User: Which surface of the target, a putative chaperone protein from Escherichia coli, does this antibody Fv cover?

Target sequence: MGQGDAMYELGKYYLTNNDDPENNAEAIQWLTGAAQRGRIEAIFLLAEMYLYGTKDIAKDENHALHWYEKATRLGSTEAQHQTAAMYAQGTGTKIDNKQAWMWLTIAGNNNPWIEKDALRCLMSEQDIQDAEQTAANCKRLLRI

Starting Fv: VH: EVQLVESGGGLVQPKGSLKLSCAASGFTFSTYWMNWVRQAPGKGLEWVARIQNLQGLYVTYYADSVKDRFTISRDDSQSMLYLQMNNLKTEDTAMYYCVRFRPDYWGQGTSVTVSS VL: DIQMTQSPASLSASVGETVTITCRASGNIYRYVAWFQQKQGKSPQLLVYNTYFLADGVPSRFSGSGSGTQYSLKINSLQPEDFGSYYCQHYYIPPLTFGGGTKLEIK

This is the structural model for those sequences.
């Protein structure tokens, strides 16, 4: 079991055994370590803590986007959909429909939060073309 | 204090129509996605419909059991959620709840009875 | 459509016991799971969202866990106020289906 895997399991243990207030702080520390090492599941838990806020972490949508973008670049389709939704809705960032369209194009599946056809109504043909070109370049460079 | 108050329920005959309302207060209604959920007497919970906010382009979703008969809508200026129910069936008999998404706050419900 | 299969349908337990309720999804729901408590004659109330996170005011004896298609709600050291009905719901891809419910009764 790799070091990131062990950190993730410890973070998960403290998150699910939270009858001691100190366990939330422990969960955050272990999950952060695992997330820094690229463990996708830890990235998602940590991002979700920042996105919603907890007793011990103030809501910080920009910080959540940082973690989702790490998972996105690692090829996570779930993260690509979340990142697209955050750009389309201005969550943790300024609204950027071209960035949202790019990640929707790369992910290739229906997004549970935004409809690609509805997003098209807010974009020019040039914006769509630019976003699709960027998606093609990004897939090649990241090998995703 | 978050409040969701449903109204418009009542007794209606099969194939009839009814419009439910939900008055929201205590939060910025326009930034939330909203749902209707129902519970038939003595039964479990059934999701009915969702409407997204302006940033979600007001996209709507429906359970198959109500698709093409029910219409969810909202008026953000009045902080109101609506459910237009047409061609009602006896199986639509239930308590109907207005629910704020992240499905975190539920109204008290309004009762709909569809009976000959 | 993703179906939620909740078990057990009913459960008897004594105050002080620990119980676990499970839900299985027919497809991956990526931790988008909520758990609700409903007392007789009342509206449901959120306990846990996104698998792990307690709603405001929910005691720490409640906890959620799971991934993929398997999810659980655990209640440590049952209190008299914990008896009632419990429901899971996924909120990934519509339809946002509920589990069939679990009635938790005092032994």
């Amino acid at each position: 079991m790799g070091q990131g895997d062990a950190m993730y399991e410890l973070g998960k243990y403290y998150l699910t055994n939270n009858d001691d207030p100190e366990n939330n702080a422990e969960a955050i520390q272990w999950l952060t370590g695992a997330a820094q090492r690229g463990r996708i599941e830890a990235i998602f838990l940590l991002a979700e803590m920042y996105l919603y806020g907890t007793k011990d972490i103030a809501k910080d949508e920009n910080h959540a986007l940082h973690w989702y973008e790490k998972a996105t670049r690692l090829g996570s389709t779930e993260a690509q959909h979340q990142t697209a939704a955050m750009y389309a809705q201005g969550t943790g960032t300024k609204i950027d429909n071209k960035q949202a369209w790019m990640w929707l194009t790369i992910a290739g599946n229906n997004n549970p939060w935004i409809e690609k056809d509805a997003l098209r109504c807010l974009m020019s043909e040039q914006d769509i073309q630019d976003a699709e070109q960027t998606a093609a370049n990004c897939k090649r460079l990241l090998r995703i | 204090e978050v409040q969701l108050v449903e109204s418009g329920g009542g007794l209606v005959q099969p194939k009839g129509s009814l419009k439910l309302s939900c008055a929201a207060s205590g939060f910025t209604f326009s930034t939330y996605w909203m749902n209707w959920v129902r519970q038939a007497p003595g039964k479990g919970l059934e999701w009915v419909a969702r409407i997204q906010n302006l940033q979600g382009l007001y996209v709507t979703y429906y359970a198959d059991s109500v698709k093409d008969r029910f219409t969810i809508s909202r008026d953000d200026s009045q902080s109101m959620l609506y459910l237009q129910m047409n061609n009602l069936k006896t199986e639509d008999t239930a308590m109907y709840y207005c629910v704020r998404f992240r499905p975190d706050y539920w109204g008290q419900g309004t009762s709909v009875t569809v009976s000959s | 459509d993703i179906q939620m299969t909740q078990s057990p349908a009913s459960l008897s337990a004594s105050v002080g016991e620990t119980v676990t309720i499970t839900c299985r999804a027919s497809g991956n729901i990526y931790r988008y799971v909520a758990w609700f408590q409903q007392k007789q004659g009342k509206s449901p109330q959120l306990l846990v969202y996104n698998t792990y996170f307690l709603a405001d005011g929910v005691p720490s004896r409640f906890s959620g866990s799971g991934s993929g298609t398997q999810y659980s709600l655990k209640i440590n050291s049952l209190q008299p106020e914990d008896f009632g009905s419990y429901y899971c719901q996924h909120y990934y891809i519509p339809p946002l289906t509920f589990g069939g419910g679990t009635k938790l009764e005092i032994k």

Reply: A largely helical face. The light chain lies over target Leu45, Glu48, Tyr52 and Glu78, the heavy chain reaches Gln89 and Ala118, and both meet the loop carrying Pro112 and Trp113. Numbering is sequential along each chain. All structures and changes in binding here are computed, not measured.

User: What does light-chain p.Phe53Leu do?

Reply: It is predicted to be deleterious. In CDR-L2, Phe53 rests on target Glu48 and Met49. Leucine keeps both and adds Leu45, so the contacts don't explain the loss.

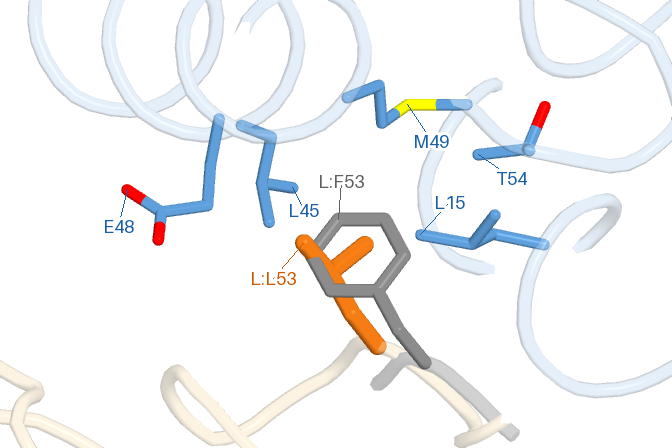
Light-chain p.Phe53Leu near target Leu45, Glu48 and Met49, with the old side chain gray, the new orange and target residues blue. The close-ups each come from a single predicted structure, whose polar contacts are dashed; some don't hold up in repeat predictions, and the text doesn't count them.

User: And light-chain p.Tyr32Phe?

Reply: Predicted binding is greatly reduced. This CDR-L1 tyrosine hydrogen-bonds to target Gln82 and lies against Trp113. Without its hydroxyl, the Fv has no reliable placement, suggesting that the polar tip matters.

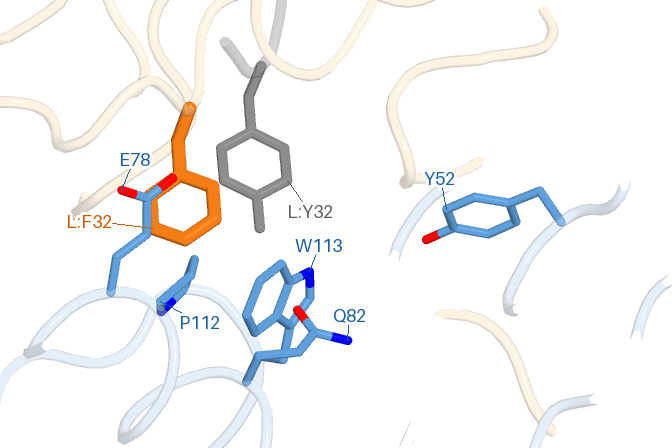
Light-chain p.Tyr32Phe near target Gln82 and Trp113.

User: What about light-chain p.Phe53Tyr?

Reply: It falls far behind in the prediction. A hydroxyl is added to the ring beside target Glu48 and Met49, but the resulting complex is too uncertain to show a cause.

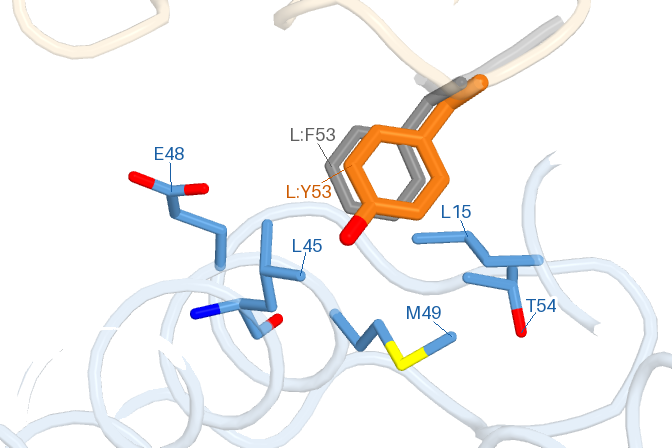
Light-chain p.Phe53Tyr, overlaid on the earlier pose, near target Glu48 and Met49.

User: Heavy-chain p.Gly56Tyr?

Reply: The modelled interface deteriorates. In CDR-H2, glycine only grazes target Gln89, whereas tyrosine hydrogen-bonds to Gln89 and the Ala85 backbone and touches Ile114. However, heavy-chain Gln52 loses its bond to the target Trp113 backbone, and heavy-chain Leu57 trades target Leu122 for Cys121. The bulk may displace the loop.

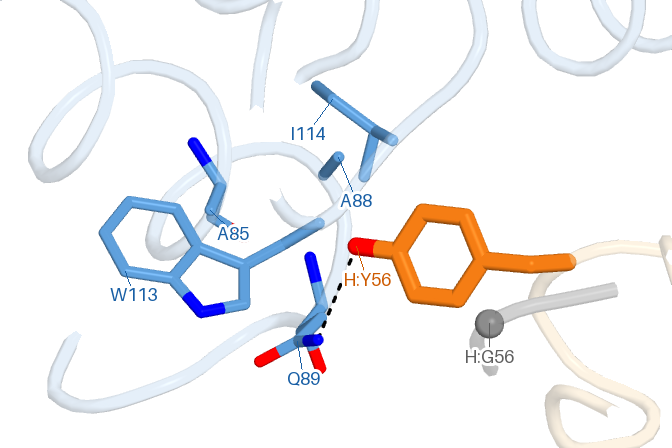
Heavy-chain p.Gly56Tyr near target Ala85, Gln89 and Ile114.

User: How does light-chain p.Arg31Phe fare?

Reply: It comes out ahead in the prediction and becomes the incumbent. The CDR-L1 arginine touches target Phe44 and forms salt bridges with Glu48 and Glu78; phenylalanine instead sits against Glu41 and Leu45. Light-chain Tyr32 switches its hydrogen bond from target Gln82 to Glu48, and light-chain Tyr92 bonds to target Glu78. Nonpolar packing probably pays here, with the tyrosines taking over the acids.

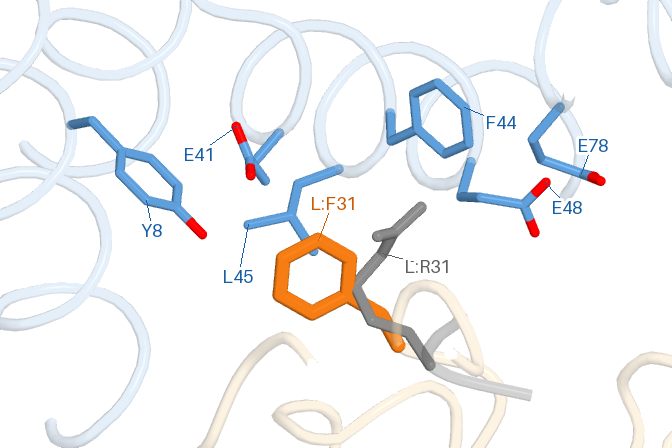
Light-chain p.Arg31Phe near target Glu41, Phe44, Leu45, Glu48 and Glu78.

User: Then light-chain p.Phe31Tyr?

Reply: This variant is less likely to bind than the incumbent, by the model. The ring leaves target Glu41 and Leu45 for Phe44, and light-chain Tyr32 loses its packing against target Glu48. The hydroxyl may fit the nonpolar patch poorly.

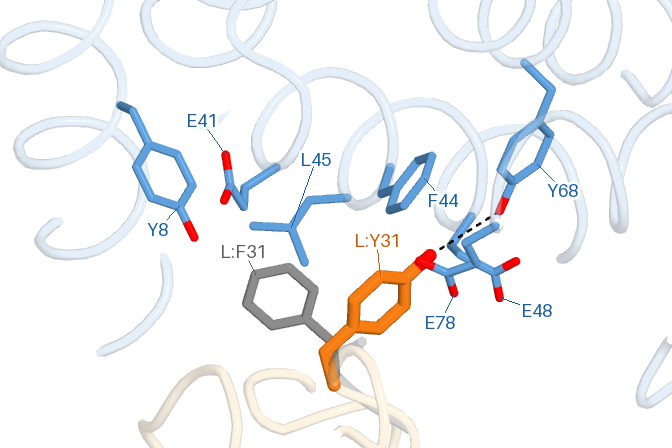
Light-chain p.Phe31Tyr near target Glu41, Phe44 and Leu45.

User: What does light-chain p.Tyr32Phe do alongside Phe31?

Reply: It is predicted to be strongly deleterious. Here the tyrosine bonds to target Glu48 and packs against Trp113. Phenylalanine again leaves no dependable complex, which points to the hydroxyl even though its partner differs.

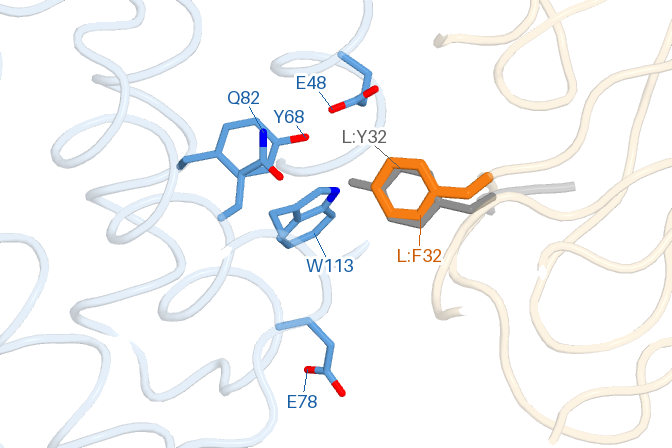
Light-chain p.Tyr32Phe near target Glu48 and Trp113.

User: And heavy-chain p.Gln55Ser?

Reply: Predicted binding is essentially unchanged. Either residue at this CDR-H2 position touches target Gln89, so glutamine's length seems unnecessary. The incumbent stays.

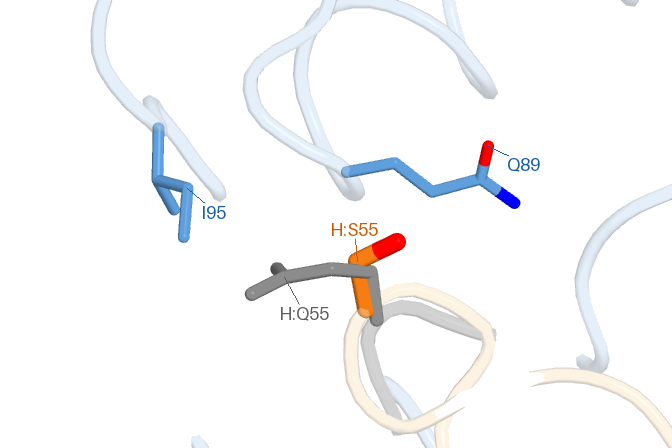
Heavy-chain p.Gln55Ser near target Gln89.

User: What about light-chain p.Phe53Tyr on this incumbent?

Reply: Here it is predicted to be neutral and is not kept. Phenylalanine now contacts target Leu15 and Met49; tyrosine keeps Leu15 and exchanges Met49 for the polar Asn18 and Thr54. Tolerance of the hydroxyl apparently depends on the surrounding design.

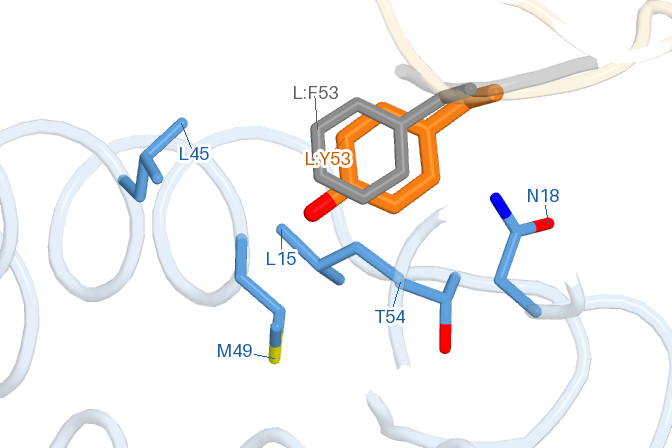
Light-chain p.Phe53Tyr near target Leu15, Asn18, Met49 and Thr54.

User: Heavy-chain p.Gln52Asn?

Reply: The variant draws level in the prediction, leaving the incumbent in place. The shorter CDR-H2 amide loses the hydrogen bond to the target Trp113 backbone and only brushes that residue. That bond seems dispensable, so its loss alone probably doesn't explain the heavy-chain Tyr56 result.

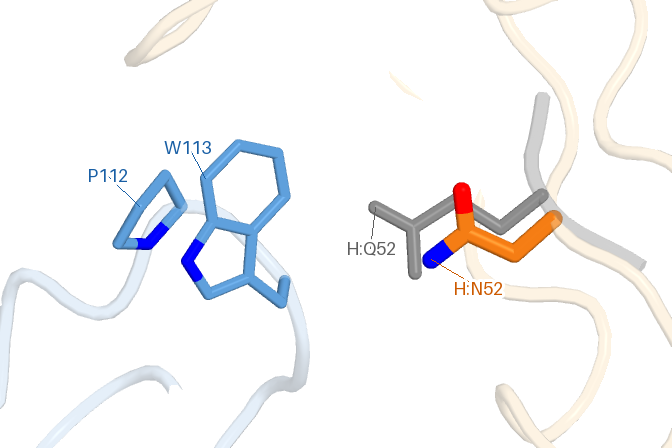
Heavy-chain p.Gln52Asn near target Pro112 and Trp113.

User: How about light-chain p.Phe31Gln?

Reply: Predicted binding is reduced. Glutamine merely skims target Tyr8 and Leu45, giving up the ring's packing on Glu41 and Leu45. Light-chain Tyr32 and Tyr92 also lose their bonds to target Glu48 and Glu78. Like arginine and tyrosine, it suggests that polarity suits this spot less well.

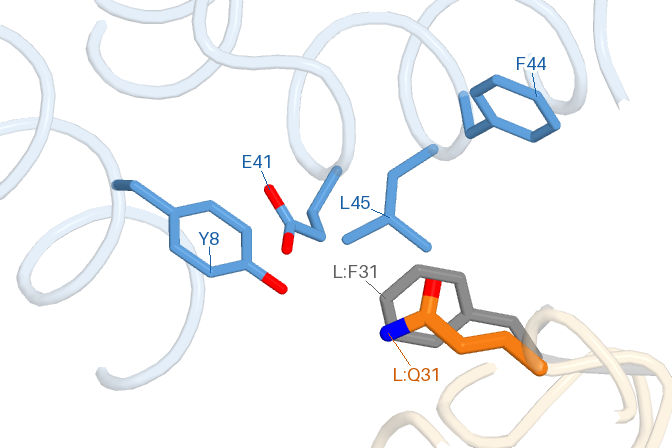
Light-chain p.Phe31Gln near target Tyr8, Glu41 and Leu45.

User: What follows from heavy-chain p.Gln55Gly?

Reply: The modelled interface improves, giving a new incumbent. Glycine gives up target Gln89 and scarcely reaches Leu122, but heavy-chain Trp33 now hydrogen-bonds to target Gln89, and heavy-chain Leu54 settles against target Ala88 and Ala118. Bonds from heavy-chain Tyr61 to target Glu115 and light-chain Tyr32 to target Glu48 are lost. Since serine gives no gain, glycine's flexibility or missing side chain may let the loop reseat.

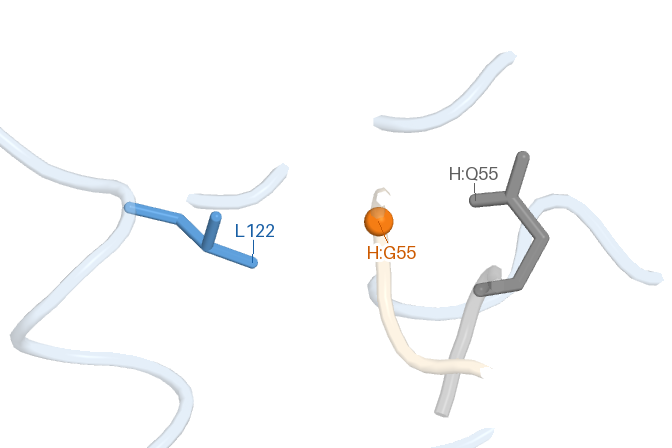
Heavy-chain p.Gln55Gly near target Leu122, with the old binder overlaid on the new pose.

User: And light-chain p.Tyr32Glu?

Reply: The variant is far less likely to bind, by the model, and has no trustworthy placement. The replacement removes the ring lying against target Trp113 and brings negative charge near Glu48 and Glu78, where repulsion is plausible.

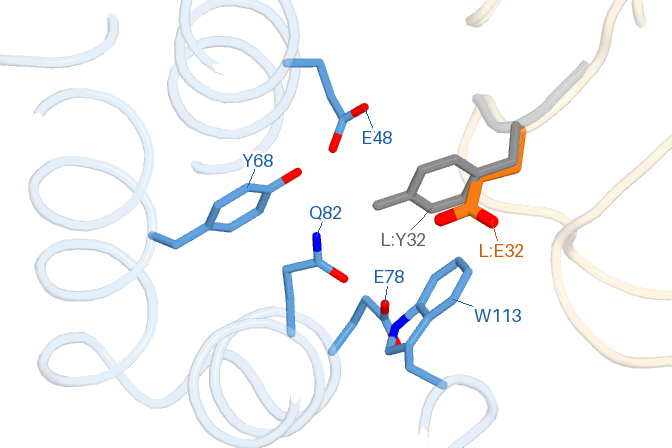
Light-chain p.Tyr32Glu, overlaid on the earlier pose, near target Glu48, Glu78 and Trp113.

User: What does light-chain p.Tyr49Leu do?

Reply: It is predicted to be beneficial and joins the incumbent. This framework tyrosine hardly reaches target Gly53 and Thr54, while leucine packs against target Tyr52. Heavy-chain Asp104 gains a hydrogen bond to that tyrosine as heavy-chain Arg102 leaves it, and light-chain Asn50 loses its bond to target Glu48. The smaller side chain may accommodate the target's ring better.

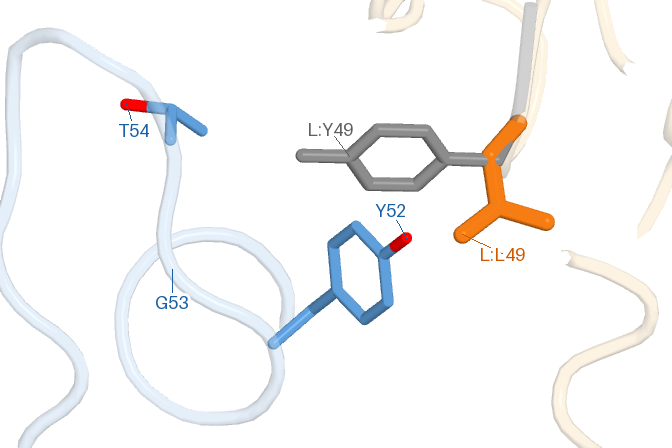
Light-chain p.Tyr49Leu near target Tyr52, Gly53 and Thr54.

User: Light-chain p.Tyr92Thr?

Reply: It comes out behind in the prediction. In CDR-L3, Tyr92 hydrogen-bonds to target Glu78 and lies against Pro112 and Trp113. Threonine keeps only a faint touch on Pro112, probably being too short to span the gap.

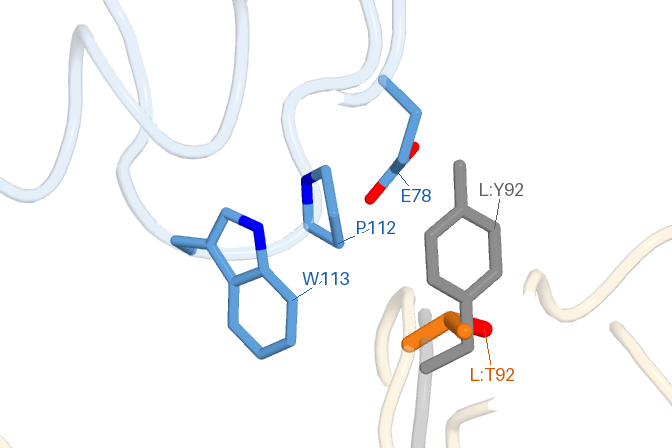
Light-chain p.Tyr92Thr near target Glu78, Pro112 and Trp113.

User: What about heavy-chain p.Arg102Pro?

Reply: Predicted binding stays about the same, and arginine is retained. In CDR-H3, its salt bridge to target Glu48 gives way to proline packing against target Tyr52, possibly an even trade.

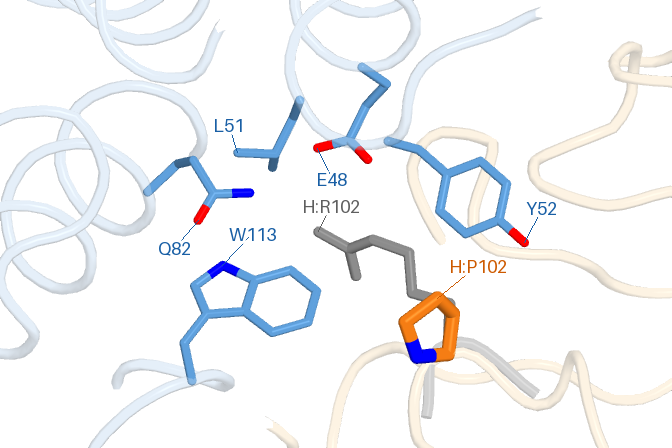
Heavy-chain p.Arg102Pro near target Glu48 and Tyr52.

User: And light-chain p.Ile93Ser?

Reply: The replacement is predicted to be neutral and is not adopted. Both side chains contact target Pro112 from CDR-L3, so isoleucine's nonpolar bulk appears to add little.

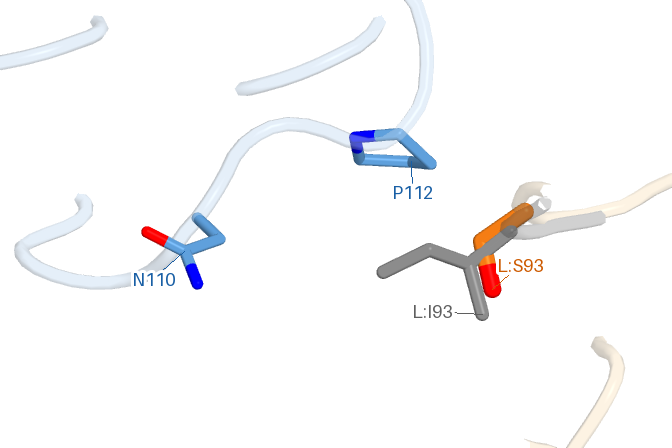
Light-chain p.Ile93Ser near target Asn110 and Pro112.

User: Which design is best overall?

Reply: The one carrying light-chain p.Arg31Phe + p.Tyr49Leu and heavy-chain p.Gln55Gly. It is far ahead of the start in the prediction, with a confidently modelled interface.

Its sequence: VH: EVQLVESGGGLVQPKGSLKLSCAASGFTFSTYWMNWVRQAPGKGLEWVARIQNLGGLYVTYYADSVKDRFTISRDDSQSMLYLQMNNLKTEDTAMYYCVRFRPDYWGQGTSVTVSS VL: DIQMTQSPASLSASVGETVTITCRASGNIYFYVAWFQQKQGKSPQLLVLNTYFLADGVPSRFSGSGSGTQYSLKINSLQPEDFGSYYCQHYYIPPLTFGGGTKLEIK

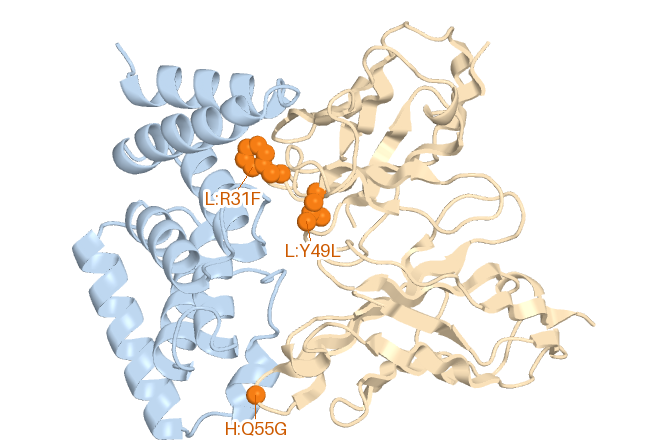
The whole final complex, target pale blue and binder pale orange, with side chains that differ from the start as orange spheres.

User: So what does this target want from a binder?

Reply: The predictions favor tyrosines at light-chain 32 and 92, pairing ring contact on target Trp113 with hydrogen bonds: Tyr32 to target Tyr68 and Gln82 in the best design, Tyr92 to target Glu78. They favor phenylalanine at light-chain 31 against target Glu41, Phe44 and Leu45, phenylalanine at light-chain 53 against target Leu15, Leu45 and Met49, and leucine at light-chain 49 against target Tyr52. Glycine at heavy-chain 55 seems to let heavy-chain Trp33 and Leu54 engage the target around Gln89 and Ala118.

Heavy-chain 52 and 102 and light-chain 93 tolerate the replacements tried. By the model, avoid removing the hydroxyl or adding an acid at light-chain 32, polar groups at light-chain 31, leucine at light-chain 53, a short side chain at light-chain 92, and a bulky ring at heavy-chain 56.